# Fitting a minibinder to CheE

A methionine sits on one of the helices of CheE, a chemotaxis protein from Ferrovibrio, offering a flexible, greasy side chain in a site fringed with charges. Our starting point is a 64-residue helical minibinder modelled against that site. All structures and binding effects here are computed, and none is an experimental finding.

The target: MSNPSNGGETDAAPASQPADVQILKIKSRFSMLALREGGKPAAAALKAADAFLQAERNRYHGWVSDALQQLDQILDELPGSIPEALQAAYGLAMQIRDLGGTFNAPLVTDAADSMCELLYRLHAAGLYNAQAIATHQAVLRLVCAADQGQTSPDGMMEMLAGLKKIVGKFPRPQLPVKPGAGSTAQPH

The starting binder: MTKKEIKNLLDYYLYLDEKIDESGDFSKEYKAAIHGIILELLSMLQQDDPEIIMKSIEIFEKMD

In silico complex, binder last:
Amino acid sequence: MSNPSNGGETDAAPASQPADVQILKIKSRFSMLALREGGKPAAAALKAADAFLQAERNRYHGWVSDALQQLDQILDELPGSIPEALQAAYGLAMQIRDLGGTFNAPLVTDAADSMCELLYRLHAAGLYNAQAIATHQAVLRLVCAADQGQTSPDGMMEMLAGLKKIVGKFPRPQLPVKPGAGSTAQPH
Amino acid sequence: MTKKEIKNLLDYYLYLDEKIDESGDFSKEYKAAIHGIILELLSMLQQDDPEIIMKSIEIFEKMD
Repeated sequence: MSNPSNGGETDAAPASQPADVQILKIKSRFSMLALREGGKPAAAALKAADAFLQAERNRYHGWVSDALQQLDQILDELPGSIPEALQAAYGLAMQIRDLGGTFNAPLVTDAADSMCELLYRLHAAGLYNAQAIATHQAVLRLVCAADQGQTSPDGMMEMLAGLKKIVGKFPRPQLPVKPGAGSTAQPH
Repeated sequence: MTKKEIKNLLDYYLYLDEKIDESGDFSKEYKAAIHGIILELLSMLQQDDPEIIMKSIEIFEKMD
């Protein structure tokens, strides 16, 4: 269980005295015991915390890999494809971008965001460019592998800068948005 | 086509692109055709290879 004062220490008085305060007190007491003992219970608590954080990261990597596999399946079928396939691919790219943002993976986030913008421009302009799509797929696979520790992240910032230049070659028309149909352009 | 055949063609067209850049005597349309062929060959290699990916980006940037 993560720190229940979640959302950081800034301003938040997660003031609920009940369970959140008790959880914080319990975690603080474990930390003090670990410092005093320097022994077996402290090592076990540190191992348990590492295992928990690794399990969360493994779930994240699984979600990204699943979304990426689905994205690649759709994009590999795109020659002759219909706007619905581009829309589905756009949704999966947004999911990967959002996961990268949530788990503080900026290379994944930036590659997925570039794919989002490419797919938006191609769809909005009624264009198709297999090479631009394939290049984005390749960079996205590579940054995801680096995020998993499977390859070096070296040189990937230059690749991302290049992807932005590629996207810039395509026009960005504004698609009309029906205020009532899609609804909730601004739900607040 | 095998990967070796694709790489051999790629090497030939990359050499040709280099010579076209040095000469300055070739039309814009001819250069664009050569760049398009290079991109097709690079895409056929289906890459986890950062060097191939970076080359694809470089060639794409040269195209109008």

The binder's third helix lies across that methionine, Met159, while its second helix reaches Gln131. Residues numbered up to 64 are the binder's, and higher numbers are the target's. Each variant is compared with the parent sequence, meaning the best design so far.

## 1. Positions 43 and 50

Do lysine in place of Ser43 and leucine in place of Pro50 make the complex less stable? No, it is predicted to become more stable. On the second helix, Ser43 has no lasting contact, whereas lysine reaches the target's Ala130 and Ala134. On the third, leucine trades proline's contact with Leu142 for Gly155 and Met159, and Ile53 picks up Val139. Longer side chains probably cover more nonpolar surface, though either swap could be responsible. Both carry forward.

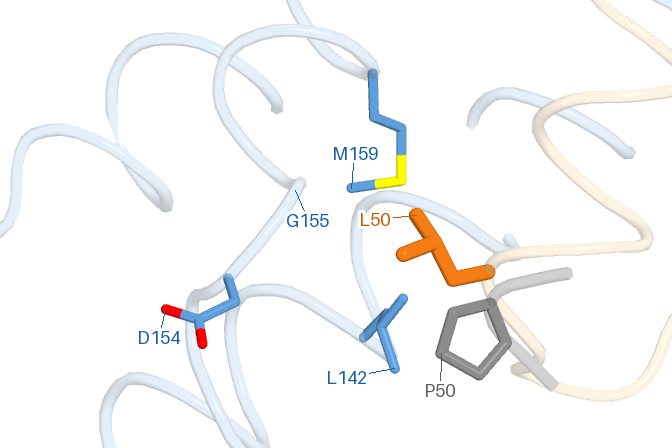
Leucine (orange) in place of Pro50 (gray), with target residues Leu142, Asp154, Gly155 and Met159 in blue. Here and below, any dashes link polar atoms that lie close in one sampled model; a bond that most other predictions lack is treated as absent in the text.

## 2. Positions 39 and 60

True or false: alanine in place of Leu39 and glutamine in place of Phe60 weaken the binder. True, predicted binding is far weaker, with no reliable placement on the target. In the parent sequence, both residues lean on the target's Gln131, and Phe60 also meets Ala132 and Ile166. Shrinking one and making the other polar plausibly strips this patch of its cover.

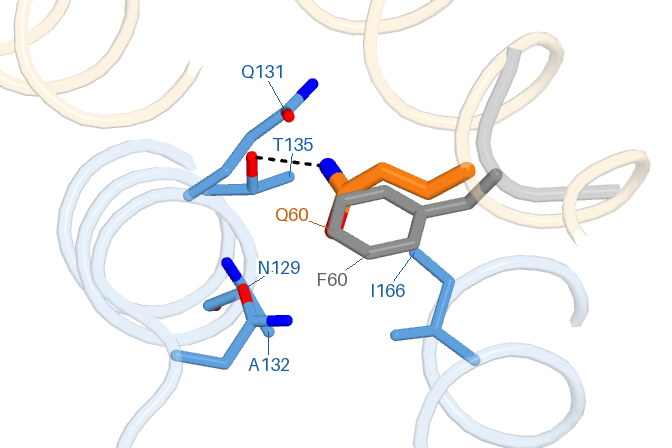
Glutamine in place of Phe60, near the target's Gln131, Ala132 and Ile166.

## 3. Positions 50 and 54

Can you tell whether valine in place of Leu50 and aspartate in place of Met54 improve affinity? They do not: predicted affinity drops sharply, and the binder's position becomes uncertain. Both original residues rest against the target's Met159, and Met54 also touches Glu158. Valine has less reach, while aspartate would bring a negative charge beside an acid and a greasy surface.

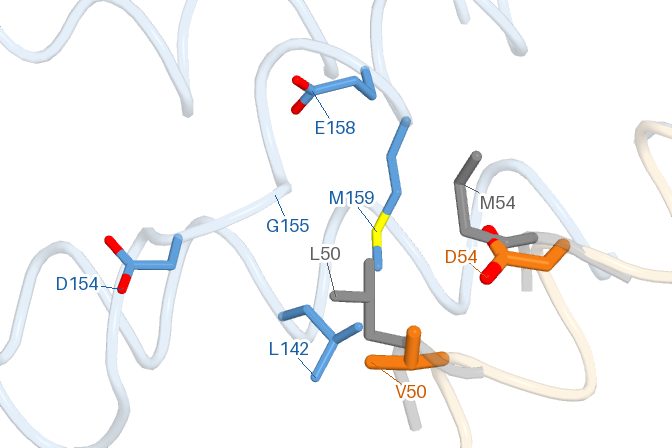
Valine in place of Leu50 and aspartate in place of Met54, around the target's Gly155, Glu158 and Met159.

## 4. Positions 40 and 53

Is it true that alanine in place of Glu40 and valine in place of Ile53 leave binding unaffected? No, binding is expected to fall steeply, and no convincing complex emerges. Alanine cannot make Glu40's hydrogen bond to the target's Gln131. Ile53 nestles among Ala138, Val139, Leu142 and Met159, where even one carbon fewer might leave a gap.

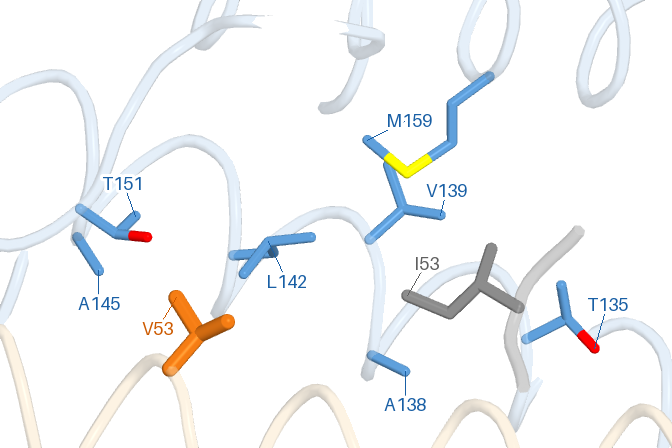
Valine in place of Ile53, laid onto the parent's pose among the target's Ala138, Val139, Leu142 and Met159.

## 5. Positions 39 and 48

Do methionine in place of Leu39 and threonine in place of Asp48 destabilize the complex? Yes, predicted stability is much lower, leaving no trustworthy arrangement to inspect. Asp48, in the loop before the third helix, forms a salt bridge with the target's Arg141, which neutral threonine cannot reproduce. Methionine stays greasy but may fit Gln131 differently from leucine.

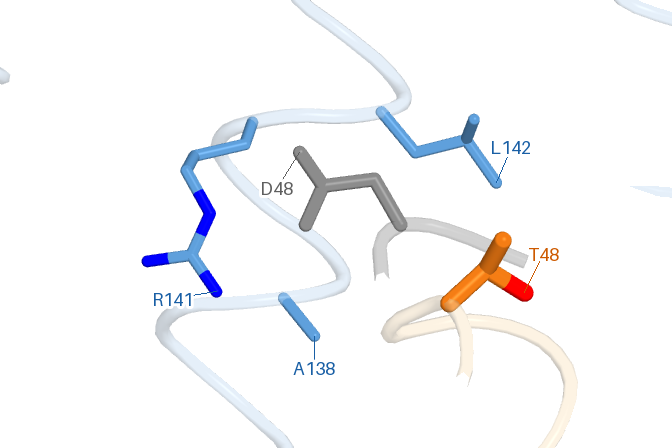
Threonine in place of Asp48, laid onto the parent's pose beside the target's Arg141.

## 6. Positions 40 and 48

True or false: tyrosine in place of Glu40 and asparagine in place of Asp48 make a weaker binder. True, it is modelled as far weaker, and its docking is unresolved. Asparagine keeps aspartate's shape but lacks the charge that pairs with the target's Arg141. Tyrosine's bulk may also disrupt the hydrogen bond to Gln131.

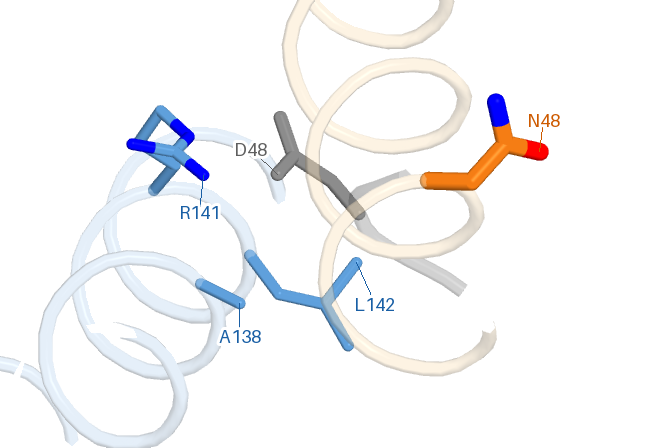
Asparagine in place of Asp48, laid onto the parent's pose near the target's Ala138, Arg141 and Leu142.

## 7. Positions 39 and 60

Would you say that valine in place of Leu39 and tyrosine in place of Phe60 improve affinity? They do not: computed affinity plunges, with no dependable binding geometry. These swaps look conservative, but valine may fall short of the target's Gln131, and tyrosine adds a hydroxyl that needs room and a partner near Ala132 and Ile166.

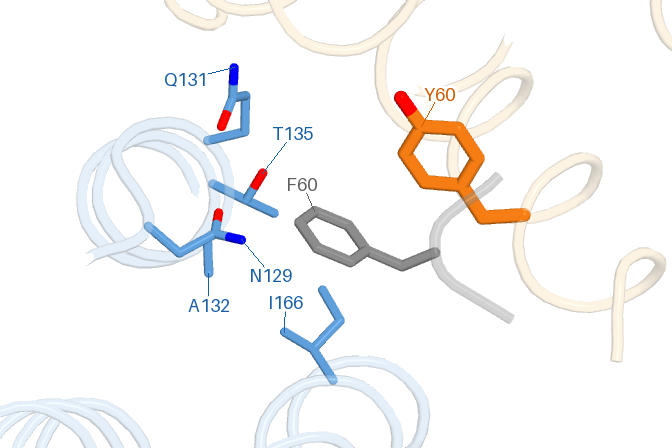
Tyrosine in place of Phe60, laid onto the parent's pose by the target's Gln131, Ala132 and Ile166.

## 8. Positions 48 and 61

Is binding unaffected by asparagine in place of Asp48 and arginine in place of Glu61? No, it is predicted to drop heavily, and the binder finds no clear seat. The original acids form salt bridges with the target's Arg141 and Lys165, respectively. Neither pairing can survive, and arginine would put a positive charge near Lys165 and Lys169.

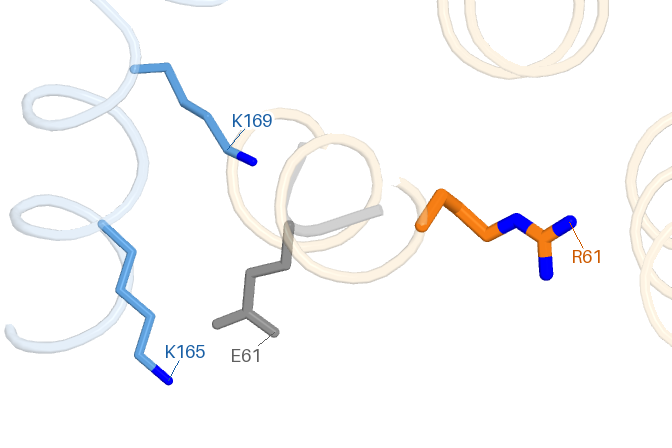
Arginine in place of Glu61, laid onto the parent's pose near the target's Lys165 and Lys169.

## 9. Positions 54 and 60

Do histidine in place of Met54 and glutamine in place of Phe60 make the association less stable? Yes, much less stable by prediction, and the resulting structure is too uncertain to read. Both swaps put polar groups where the third helix covers hydrophobic target residues, Met159 and Ile166, so the likely cost is poorer packing.

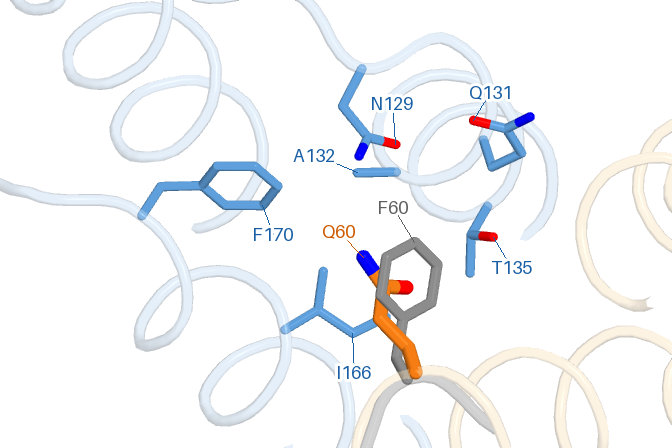
Glutamine in place of Phe60, laid onto the parent's pose near the target's Gln131, Ala132, Ile166 and Phe170.

## 10. Positions 54 and 64

True or false: tyrosine in place of Met54 and glutamine in place of Asp64 weaken binding. True, predicted binding is weaker. Tyrosine keeps contact with the target's Glu158 and Met159 and adds a hydrogen bond to Gly155's backbone, but Leu50 loses its contact with Gly155. At the binder's tail, Asp64's faint brush with Lys169 disappears. A new hydrogen bond may not repay disturbed packing next door.

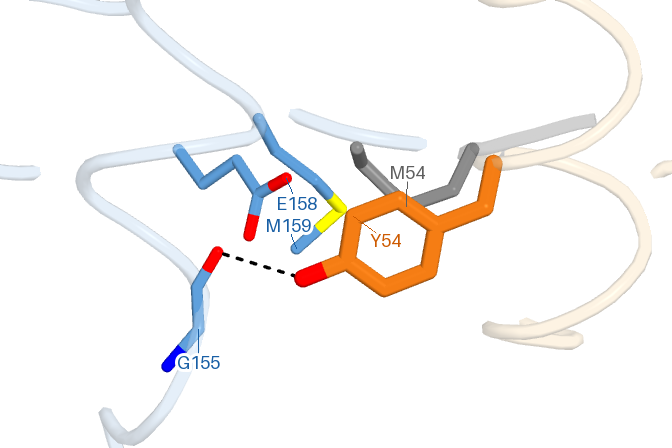
Tyrosine in place of Met54, beside the target's Gly155, Glu158 and Met159.

## 11. Positions 43 and 61

Can you tell whether tyrosine in place of Lys43 and leucine in place of Glu61 improve affinity? They do not: predicted affinity holds about steady. Tyrosine keeps the target's Ala134 but lets go of Ala130. Leucine gives up the salt bridge to Lys165 and a backbone hydrogen bond to Lys169, instead lying against both lysines and Ile166. That packing may offset the losses. The parent sequence stays.

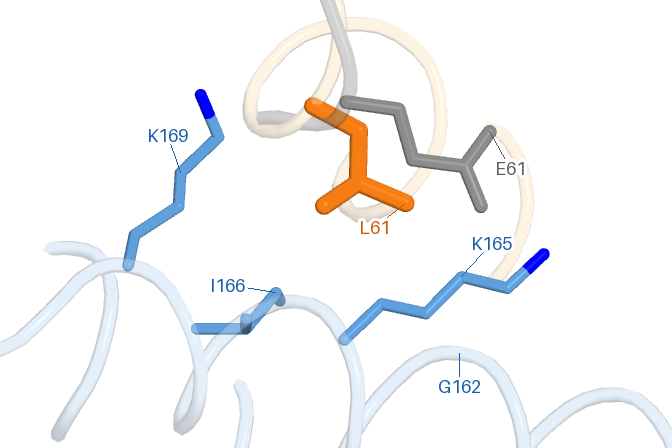
Leucine in place of Glu61, with the target's Lys165, Ile166 and Lys169.

## 12. Positions 56 and 61

Is it true that glutamate in place of Ser56 and lysine in place of Glu61 leave binding unchanged? No, modelled binding drops. The binder adopts a different pose, in which neither new residue holds a contact. Ser56 only grazes the target's Thr135, whereas Glu61 pairs with Lys165, so repulsion from the reversed charge is a plausible contributor.

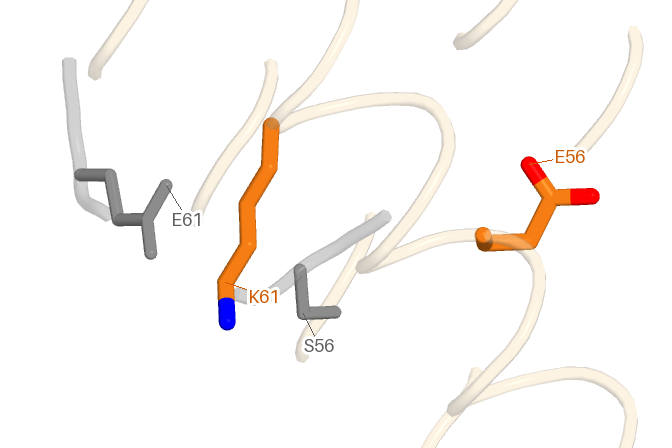
Lysine in place of Glu61 and glutamate in place of Ser56, with the old binder laid onto the new pose and no target residue close enough to draw.

## 13. Positions 47 and 58

Do glutamate in place of Gln47 and lysine in place of Glu58 make the complex less stable? No, it is predicted to become much more stable. Loop position 47 has no lasting target contact before or after. On the third helix, lysine replaces an unengaged acid and forms a salt bridge with the target's Glu158. That is the likelier explanation, though the swaps are not tested apart. Both join the parent sequence.

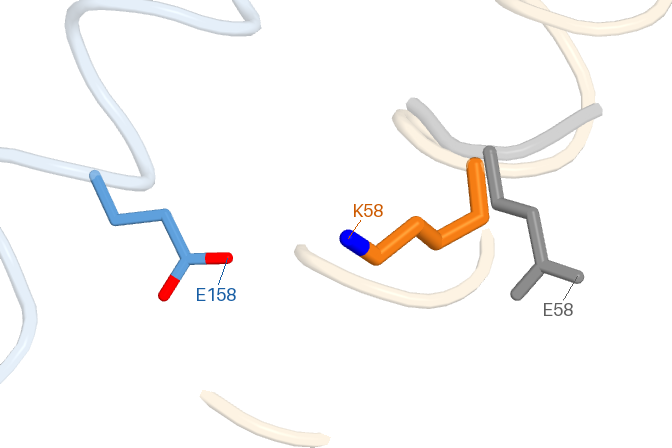
Lysine in place of Glu58, beside the target's Glu158.

## 14. Positions 56 and 60

True or false: phenylalanine in place of Ser56 and tyrosine in place of Phe60 make a weaker binder. True, it is expected to be far weaker, and no credible pose appears. A large ring at 56 could crowd the target's Thr135, while tyrosine again brings a hydroxyl to the patch around Ala132 and Ile166.

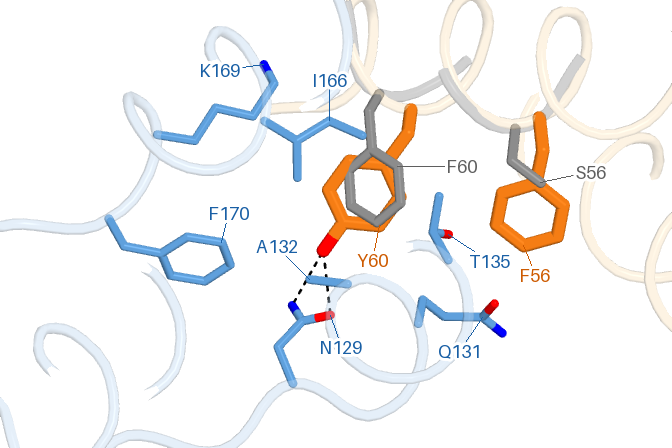
Phenylalanine in place of Ser56 and tyrosine in place of Phe60, near the target's Gln131, Ala132, Thr135 and Ile166.

## 15. Positions 33 and 46

Would you say that phenylalanine in place of Ala33 and arginine in place of Gln46 improve affinity? Yes, predicted affinity improves. Unlike the glutamine, arginine reaches from the loop to the target, forming a salt bridge with Asp76. This may outweigh its closeness to positive Arg141 and Asp48's lost contact with Ala138. Position 33 stays off the interface, so contacts reveal no role for it. Both swaps are kept.

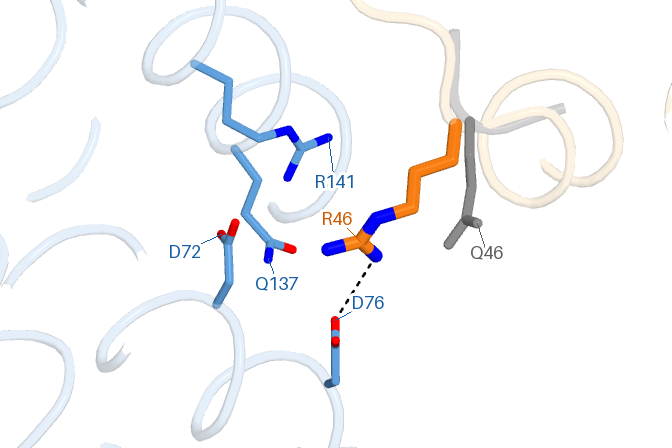
Arginine in place of Gln46, near the target's Asp72, Asp76, Gln137 and Arg141.

## What CheE wants from a binder

The best design carries Phe33, Lys43, Arg46, Glu47, Leu50 and Lys58. It is predicted to bind far better than the starting binder, with a confidently modelled interface.

Its sequence: MTKKEIKNLLDYYLYLDEKIDESGDFSKEYKAFIHGIILELLKMLREDDLEIIMKSIKIFEKMD

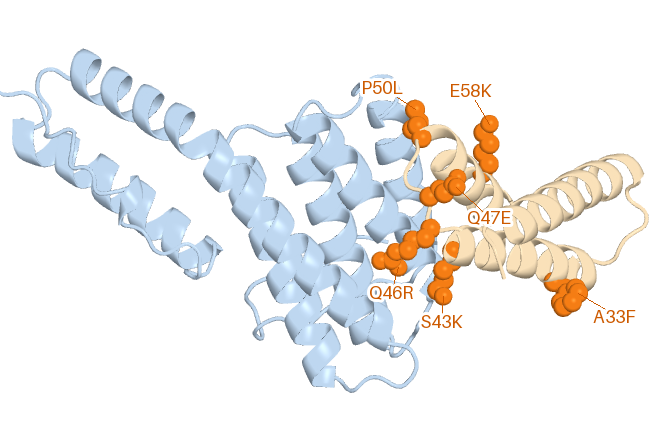
The final complex, with the target pale blue, the binder pale orange and side chains that differ from the start as orange spheres.

The predictions favor a hydrophobic stripe along the binder's third helix: Leu50, Ile53, Met54 and Ile57 around the target's Met159, then Phe60 against Gln131, Ala132 and Ile166. On the second helix, they favor Leu39 and hydrogen-bonding Glu40 at Gln131, with a long side chain at 43 over Ala134.

Around that core, they favor complementary charges: Asp48 for the target's Arg141, Arg46 for Asp76, and Glu61 for Lys165, although leucine at 61 appears tolerable. Lys58 arrives with a large predicted gain, but its bridge to Glu158 is not a steady contact in the final model.

Since swaps come in pairs, individual blame remains an inference. Still, the predictions argue against shortening the core side chains, adding polar groups at 54 or 60, neutralizing Asp48, or placing a positive charge at 61.